Substitutions in a nanobody against a Rhopalosiphum SUMO protein

The starting design was a nanobody (VHH) whose CDR3 loop lay between a strand and a helix of its target, small ubiquitin-related modifier 2-A-like isoform X2 from Rhopalosiphum. All structures and binding outcomes here were computed, and none was measured experimentally.

Target sequence: MAENNGNAPQCAIMVHVIDQDDYNHFHFKIKKDTPLKRLMISYCERTGSDMEKTEFRFDGTLIRDEDSASTMGIVDDDTIDVINVLDD

Starting design: QVQLVESGGGLVQAGGSLRLSCAASGNISSHSTLGWYRQTPGSQRELVATIDDVFSDFAGNTNYVDSVKGRFTISGDNAKNTVYLQMSSLKPEDTAVYYCNLLDPVFGGDVALDYWGQGTQVTVSS

Predicted complex (target, then binder):
């Protein structure tokens, strides 16, 4: 059951997304079964980041396109870390 | 990056009026919902009022918690990226820190960005 935080959609959780320099800190509302790819795309569009050069990790584990909060064990108020990687 | 700054709080006698402002900066979707919330020490934040599509050219729907209906009015000023909460007939129980919140949906609402301001204190004396 999603945490009730007032005006949030039912069954939604709030997830923090923070880059490795803690310069960008975003709060996302998502359902637990929503593909995290949509969150990652939204982050990259808002920051101008290149999706292919950006890694998203939860507790050190890389988040892949098909992952969701449910598959990763992400619960309300958890944090996803963003890491910008360099090209060859 | 969106930032929200509340202002307009203060001390007012019961029966009085205040107007709160929430100035939004950054790239904001016209489909965003702005909400005013309030919080007293030891309690969770309570929704007070919302305005849908807050910065669109068309009036969005407004919603109010029952305890403020007829006393509070939420409105937007698209040119200033600012939303107001006009509070009248204030009661001591309206005393709280008031926060603005912006919920910015993407992917048809499957994902939403959730922004909060720092809060502004409203104190209503008897």
């Amino acid at each position: 059951m999603a945490e009730n935080n007032g005006n949030a959609p039912q069954c939604a959780i709030m997830v923090h997304v923070i880059d490795q320099d803690d310069y960008n800190h975003f709060h996302f509302k998502i359902k637990k079964d929503t593909p995290l790819k949509r969150l990652m795309i939204s982050y990259c569009e808002r920051t101008g980041s290149d999706m292919e050069k950006t890694e998203f990790r939860f507790d050190g584990t890389l988040i892949r396109d098909e992952d969701s909060a449910s598959t990763m064990g992400i619960v309300d108020d958890d944090t996803i870390d963003v890491i910008n990687v360099l090209d060859d | 990056q969106v930032q929200l700054v509340e202002s307009g709080g203060g001390l007012v006698q019961a029966g009085g009026s205040l107007r709160l402002s929430c100035a939004a900066s950054g790239n904001i979707s016209s489909h965003s919902t702005l909400g005013w919330y309030r919080q007293t020490p030891g309690s969770q934040r309570e929704l007070v009022a919302t305005i849908d599509d807050v910065f669109s050219d068309f009036a969005g729907n407004t919603n109010y918690v029952d305890s403020v209906k007829g006393r509070f009015t939420i409105s937007g000023d698209n040119a200033k990226n600012t939303v107001y909460l006009q509070m009248s007939s204030l009661k001591p129980e309206d005393t709280a820190v008031y926060y603005c919140n912006l919920l910015d949906p993407v992917f048809g609402g499957d994902v939403a960005l959730d922004y909060w301001g720092q809060g502004t204190q409203v104190t209503v004396s008897s």

Numbering is sequential along each chain, not an antibody scheme. Binder Ala112 and Asp114 made backbone-to-backbone hydrogen bonds with Lys29 and His27 of the target strand. Binder Val111 packed against target Phe28, Ile30 and Arg38, and Leu113 against target Phe26, Phe28 and Arg46. On the helix, binder Asp104 and Asp110 formed salt bridges with Arg46 and Arg38 respectively, while Phe107 rested on target Arg38 and Ile41.

1. Asp110Trp/Asp114Asn was predicted to be deleterious. The aspartates had engaged target Arg38 and His27, and the new design could not be placed reliably. Tryptophan cannot keep the salt bridge, though its bulk may have mattered more than the lost charge.

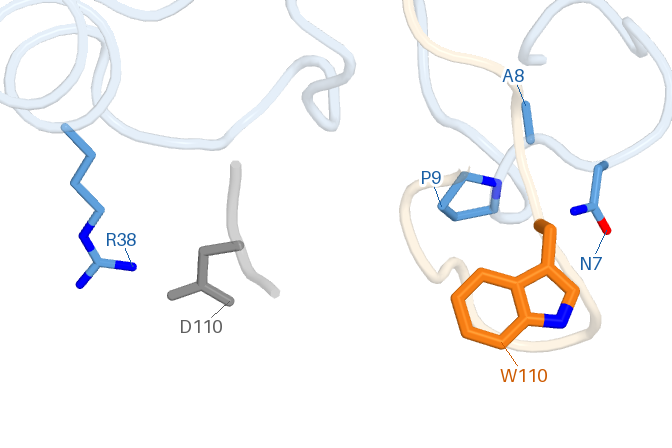
Asp110Trp laid onto the earlier pose near target Pro9 and Arg38, with the old side chain gray, the new one orange and target residues blue. Dashes in these pictures mark polar contacts in a single prediction; the text goes by what most predictions agree on, which may be fewer bonds.

2. Thr33Asp/Phe107Tyr/Leu113Phe/Tyr115Asp reduced predicted binding. No dependable pose emerged. A rigid ring may have fitted poorly where leucine met target Phe26 and Phe28, but the other substitutions could also have contributed.

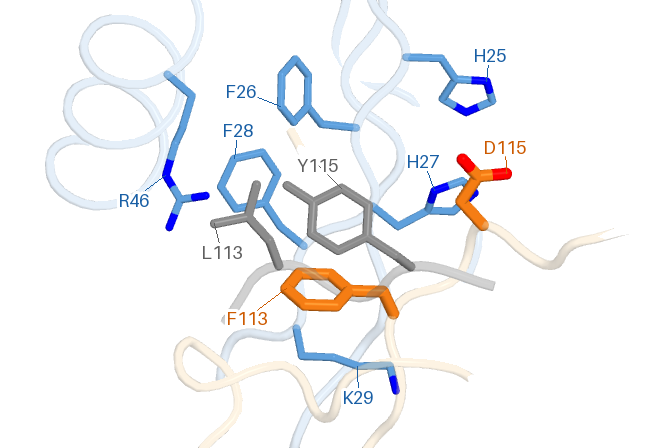
Leu113Phe and Tyr115Asp on the earlier pose, with target Phe26, Phe28 and Arg46.

3. With Phe107Glu/Asp114Ser, computed binding went down. The pose was uncertain, but glutamate put a charge where a ring had covered target Arg38 and Ile41, and serine offered less surface to target His27. Either could have weakened packing.

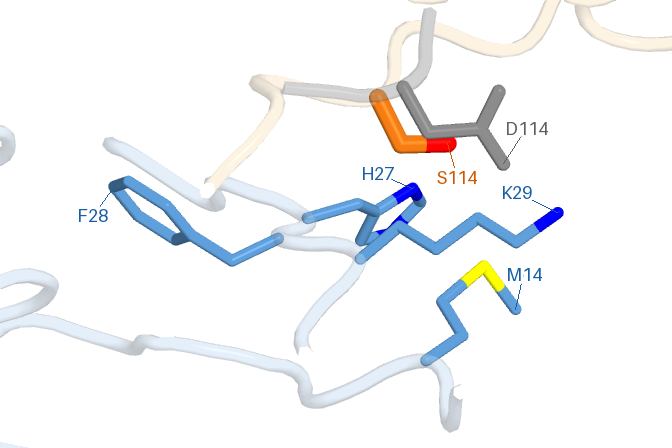
Asp114Ser beside target Met14, His27 and Lys29.

4. Thr33Ile/Leu113Phe was expected to be a weaker binder than the starting design, still the running best. It gave no reliable pose. Binder Thr33 had no stable target contact, which points toward crowding by Phe113, although an effect on the nanobody's own structure remains possible.

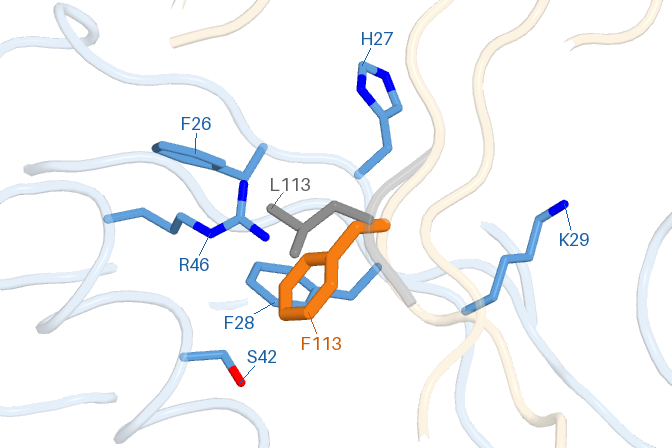
Leu113Phe on the earlier pose, among target Phe26, Phe28 and Arg46.

5. Leu113Ile/Asp114Val was predicted to improve binding and became the running best. Ile113 kept contact with target Phe28 and Arg46 but lost Phe26. Val114 retained the backbone bond and packing with target His27 and also reached Met14. Both new residues are beta-branched and favor extended backbones, so better strand pairing may have accompanied the added hydrophobic contact.

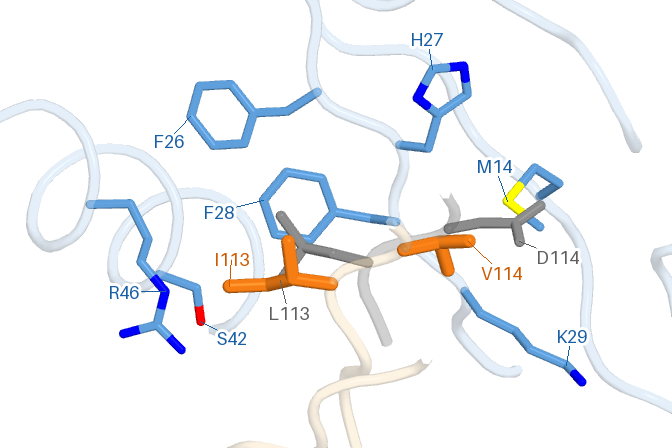
Leu113Ile and Asp114Val with target Met14, His27, Phe28 and Arg46.

6. Asp104Ser/Asp110Glu/Ile113Val/Tyr115Arg was predicted to be strongly deleterious. The complex was not modelled with confidence. Serine removed the charge that paired with target Arg46, while Arg115 added a potentially repulsive one nearby and valine shortened a packing side chain.

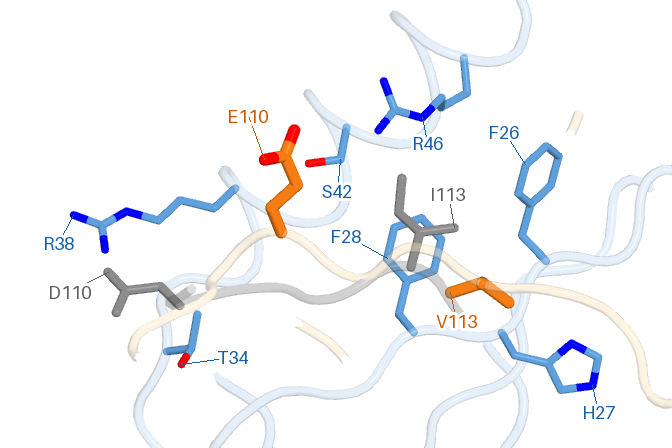
Ile113Val and Asp110Glu on the earlier pose, with target Phe28, Arg38 and Arg46.

7. With Val106Trp/Asp110Gln, computed binding went up, and both were carried forward. Val106 had only grazed the target helix, whereas tryptophan lay against its Ser42 and Glu45. Gln110 traded the salt bridge with target Arg38 for a hydrogen bond. Binder Tyr115 and the backbone of binder Asn27 also gained hydrogen bonds to target Arg46. Better coverage of the helix is a plausible cause, but neither substitution was tested alone.

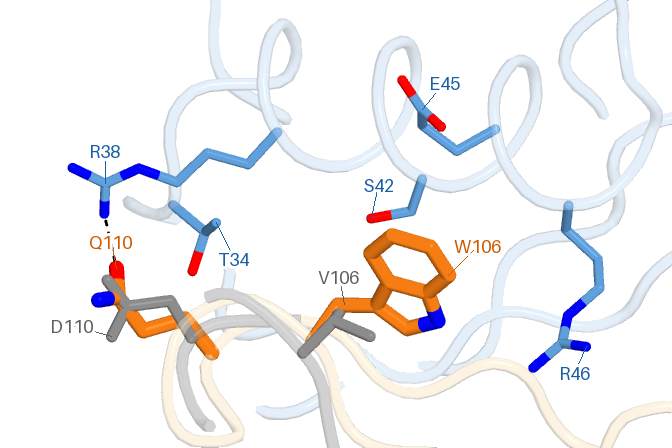
Asp110Gln and Val106Trp with target Arg38, Ser42 and Glu45.

8. Asn27Glu/Asn101Val/Val111Phe/Ala112Asn greatly reduced predicted binding. No trustworthy pose was found. Val111 had nestled among target Phe28, Ile30, Arg38 and Leu39, where phenylalanine may be too large, and asparagine at 112 may suit strand pairing poorly.

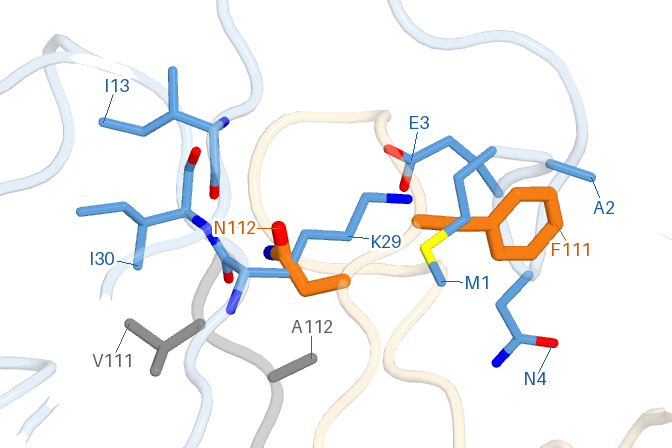
Val111Phe and Ala112Asn on the earlier pose, near target Ile13, Lys29 and Ile30.

9. Asp52Arg/Phe107Tyr/Gln110Asn/Ala112Pro was predicted to impair binding severely. Its placement was unresolved. Proline is a reasonable suspect, since it lacks an amide hydrogen and constrains the backbone where Ala112 had paired with target Lys29. The shorter Asn110 might also have missed target Arg38.

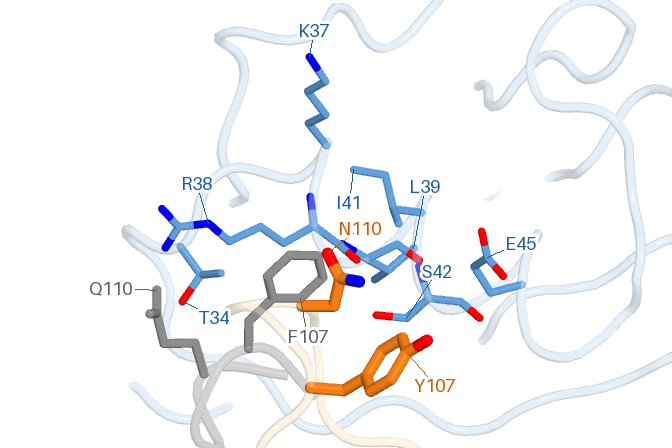
Phe107Tyr and Gln110Asn on the earlier pose, near target Arg38 and Ile41.

10. Thr33Ile/Val114Tyr was expected to be a much weaker binder. Valine had fitted against target Met14 and His27, and the larger tyrosine may have disturbed that arrangement. Without a credible pose, and with Thr33Ile alongside, this remains an inference.

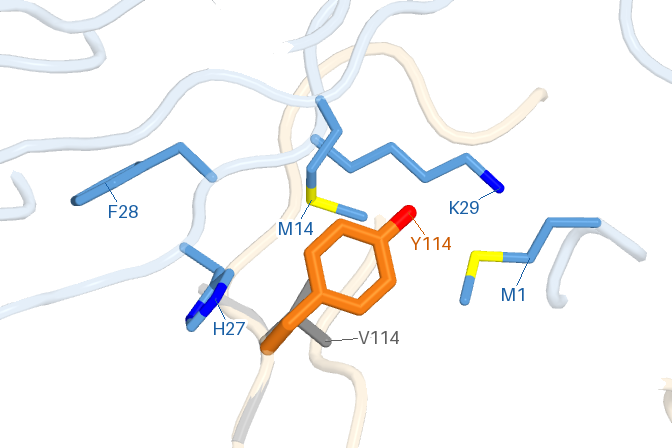
Val114Tyr on the earlier pose, beside target Met14 and His27.

11. Asp104Tyr/Phe107Tyr sent computed binding sharply down. The new contacts could not be established. Tyr107 merely added a hydroxyl to an existing ring, whereas Tyr104 removed the salt bridge with target Arg46, making it the likelier cause.

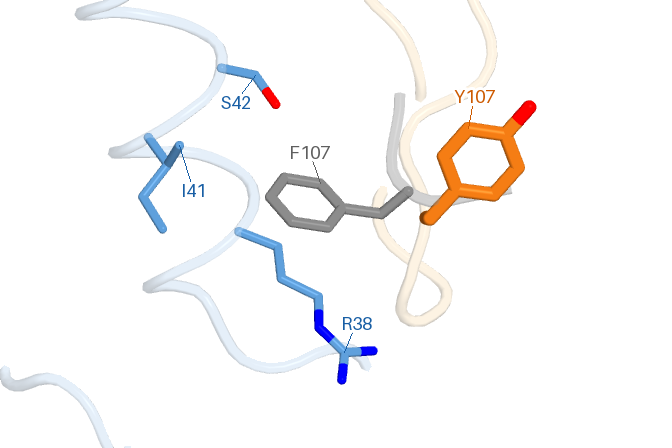
Phe107Tyr on the earlier pose, with target Arg38, Ile41 and Ser42.

12. Phe107Leu/Gln110Asp/Ile113Val/Tyr115Arg was predicted to be highly deleterious. It had no settled pose. As in design 6, valine trimmed the side chain facing target Phe28, and arginine brought a like charge toward target Arg46, this time replacing a hydrogen-bonded tyrosine. Both may have contributed.

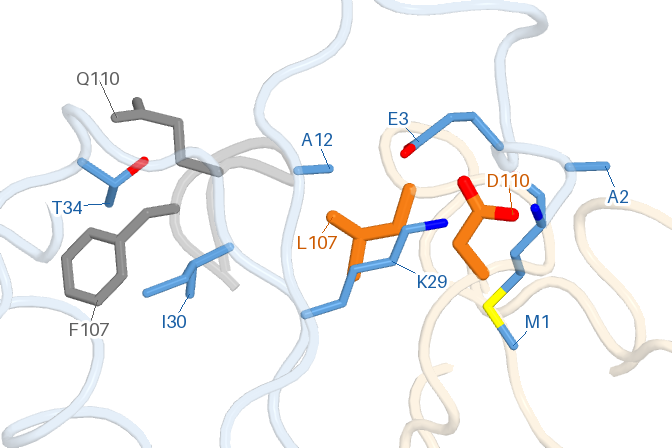
Phe107Leu and Gln110Asp on the earlier pose, with target Lys29, Ile30 and Thr34.

13. For Asp52Glu/Gly109Pro, predicted binding was greatly reduced. Neither original residue touched the target consistently and the new pose was unreliable, so contacts do not explain the result. Proline may have prevented a CDR3 turn that glycine allowed.

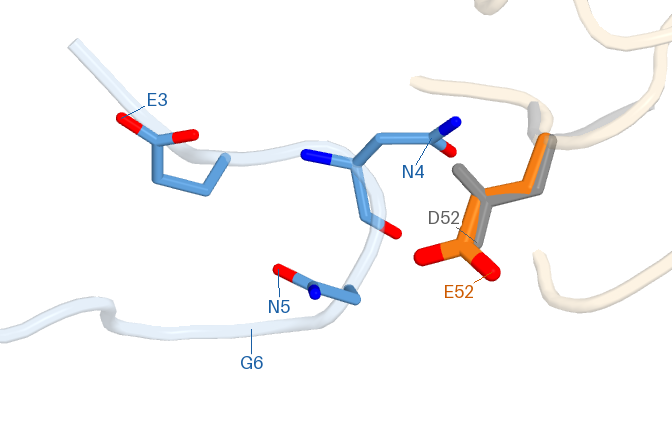
Asp52Glu on the earlier pose, near target Glu3, Asn4 and Asn5.

14. Gln110Asp/Val114Tyr was predicted to impair binding heavily. No convincing complex resulted. Aspartate at 110 had paired with target Arg38 in earlier designs, so suspicion falls more on tyrosine beside target Met14 and His27, though the reversion may also have had a cost.

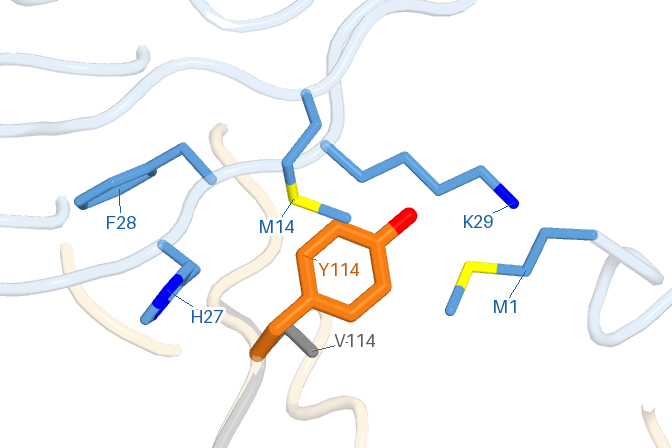
Val114Tyr on the earlier pose, with target Met14, His27 and Lys29.

15. Gly109Pro/Val114Tyr was expected to be a far weaker binder than the running best, still design 7. It could not be positioned with confidence. A distorted loop, a poor fit against target Met14 and His27, or both could account for this.

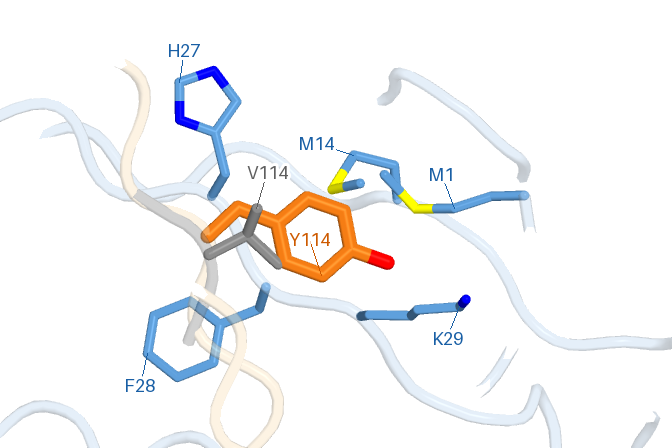
Val114Tyr on the earlier pose, near target Met14, His27 and Phe28.

16. Asp52Ser/Trp106Phe/Phe107Tyr/Ala112Val was predicted to be beneficial and was kept. Phe106 touched target Arg46 as well as Ser42 and Glu45, while Tyr107 stayed on target Arg38 but left Ile41. Val112 preserved the backbone bond to target Lys29, and Ser52, like the aspartate before it, made no lasting contact. Binder Gln1 gained a hydrogen bond to the backbone of target His25. However, binder Asn27 and Tyr115 lost their bonds to target Arg46, and Val114 its packing against target His27. Valine's strand preference or Phe106's fit may have outweighed these losses.

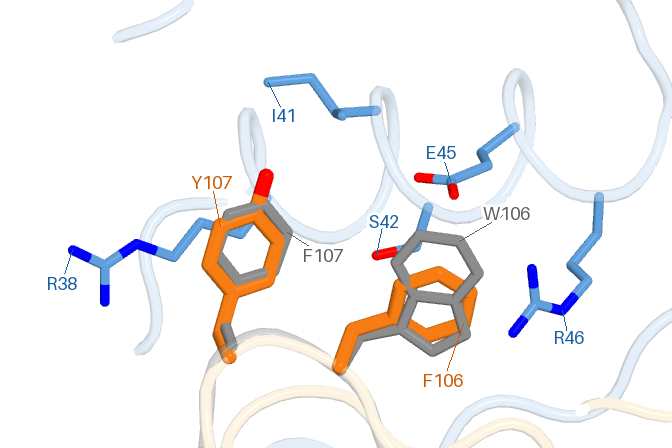
Trp106Phe and Phe107Tyr with target Arg38, Ser42, Glu45 and Arg46.

Design 16 was the best overall, with a confidently modelled interface and predicted binding far better than at the start. It carried Asp52Ser/Val106Phe/Phe107Tyr/Asp110Gln/Ala112Val/Leu113Ile/Asp114Val.

Final design: QVQLVESGGGLVQAGGSLRLSCAASGNISSHSTLGWYRQTPGSQRELVATISDVFSDFAGNTNYVDSVKGRFTISGDNAKNTVYLQMSSLKPEDTAVYYCNLLDPFYGGQVVIVYWGQGTQVTVSS

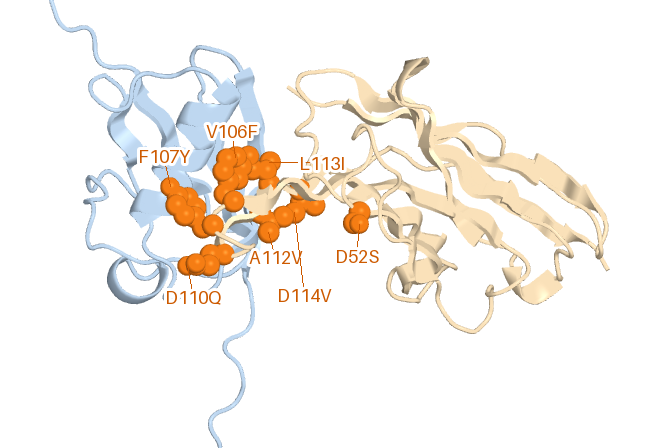
The final complex, with the target pale blue, the binder pale orange and side chains that differ from the start as orange spheres.

For this target, the predictions favor compact, beta-branched hydrophobic residues at binder positions 111 to 114. Val112 and Val114 pair with the target backbone at Lys29 and His27, and Val114 also covers Met14. Val111 and Ile113 fill the groove around target Phe28. Along the target helix, the predictions favor an acid at binder 104 for Arg46, an aromatic ring at 106 over Ser42 and Glu45, and another at 107 against Arg38. Position 110 suits a polar partner for that same arginine, and it need not be charged.

The predictions disfavor designs with large rings at binder 111, 113 or 114, proline at 109 or 112, arginine at 115, or loss of Asp104. Every design combined substitutions, so these preferences are inferred from patterns rather than from isolated effects.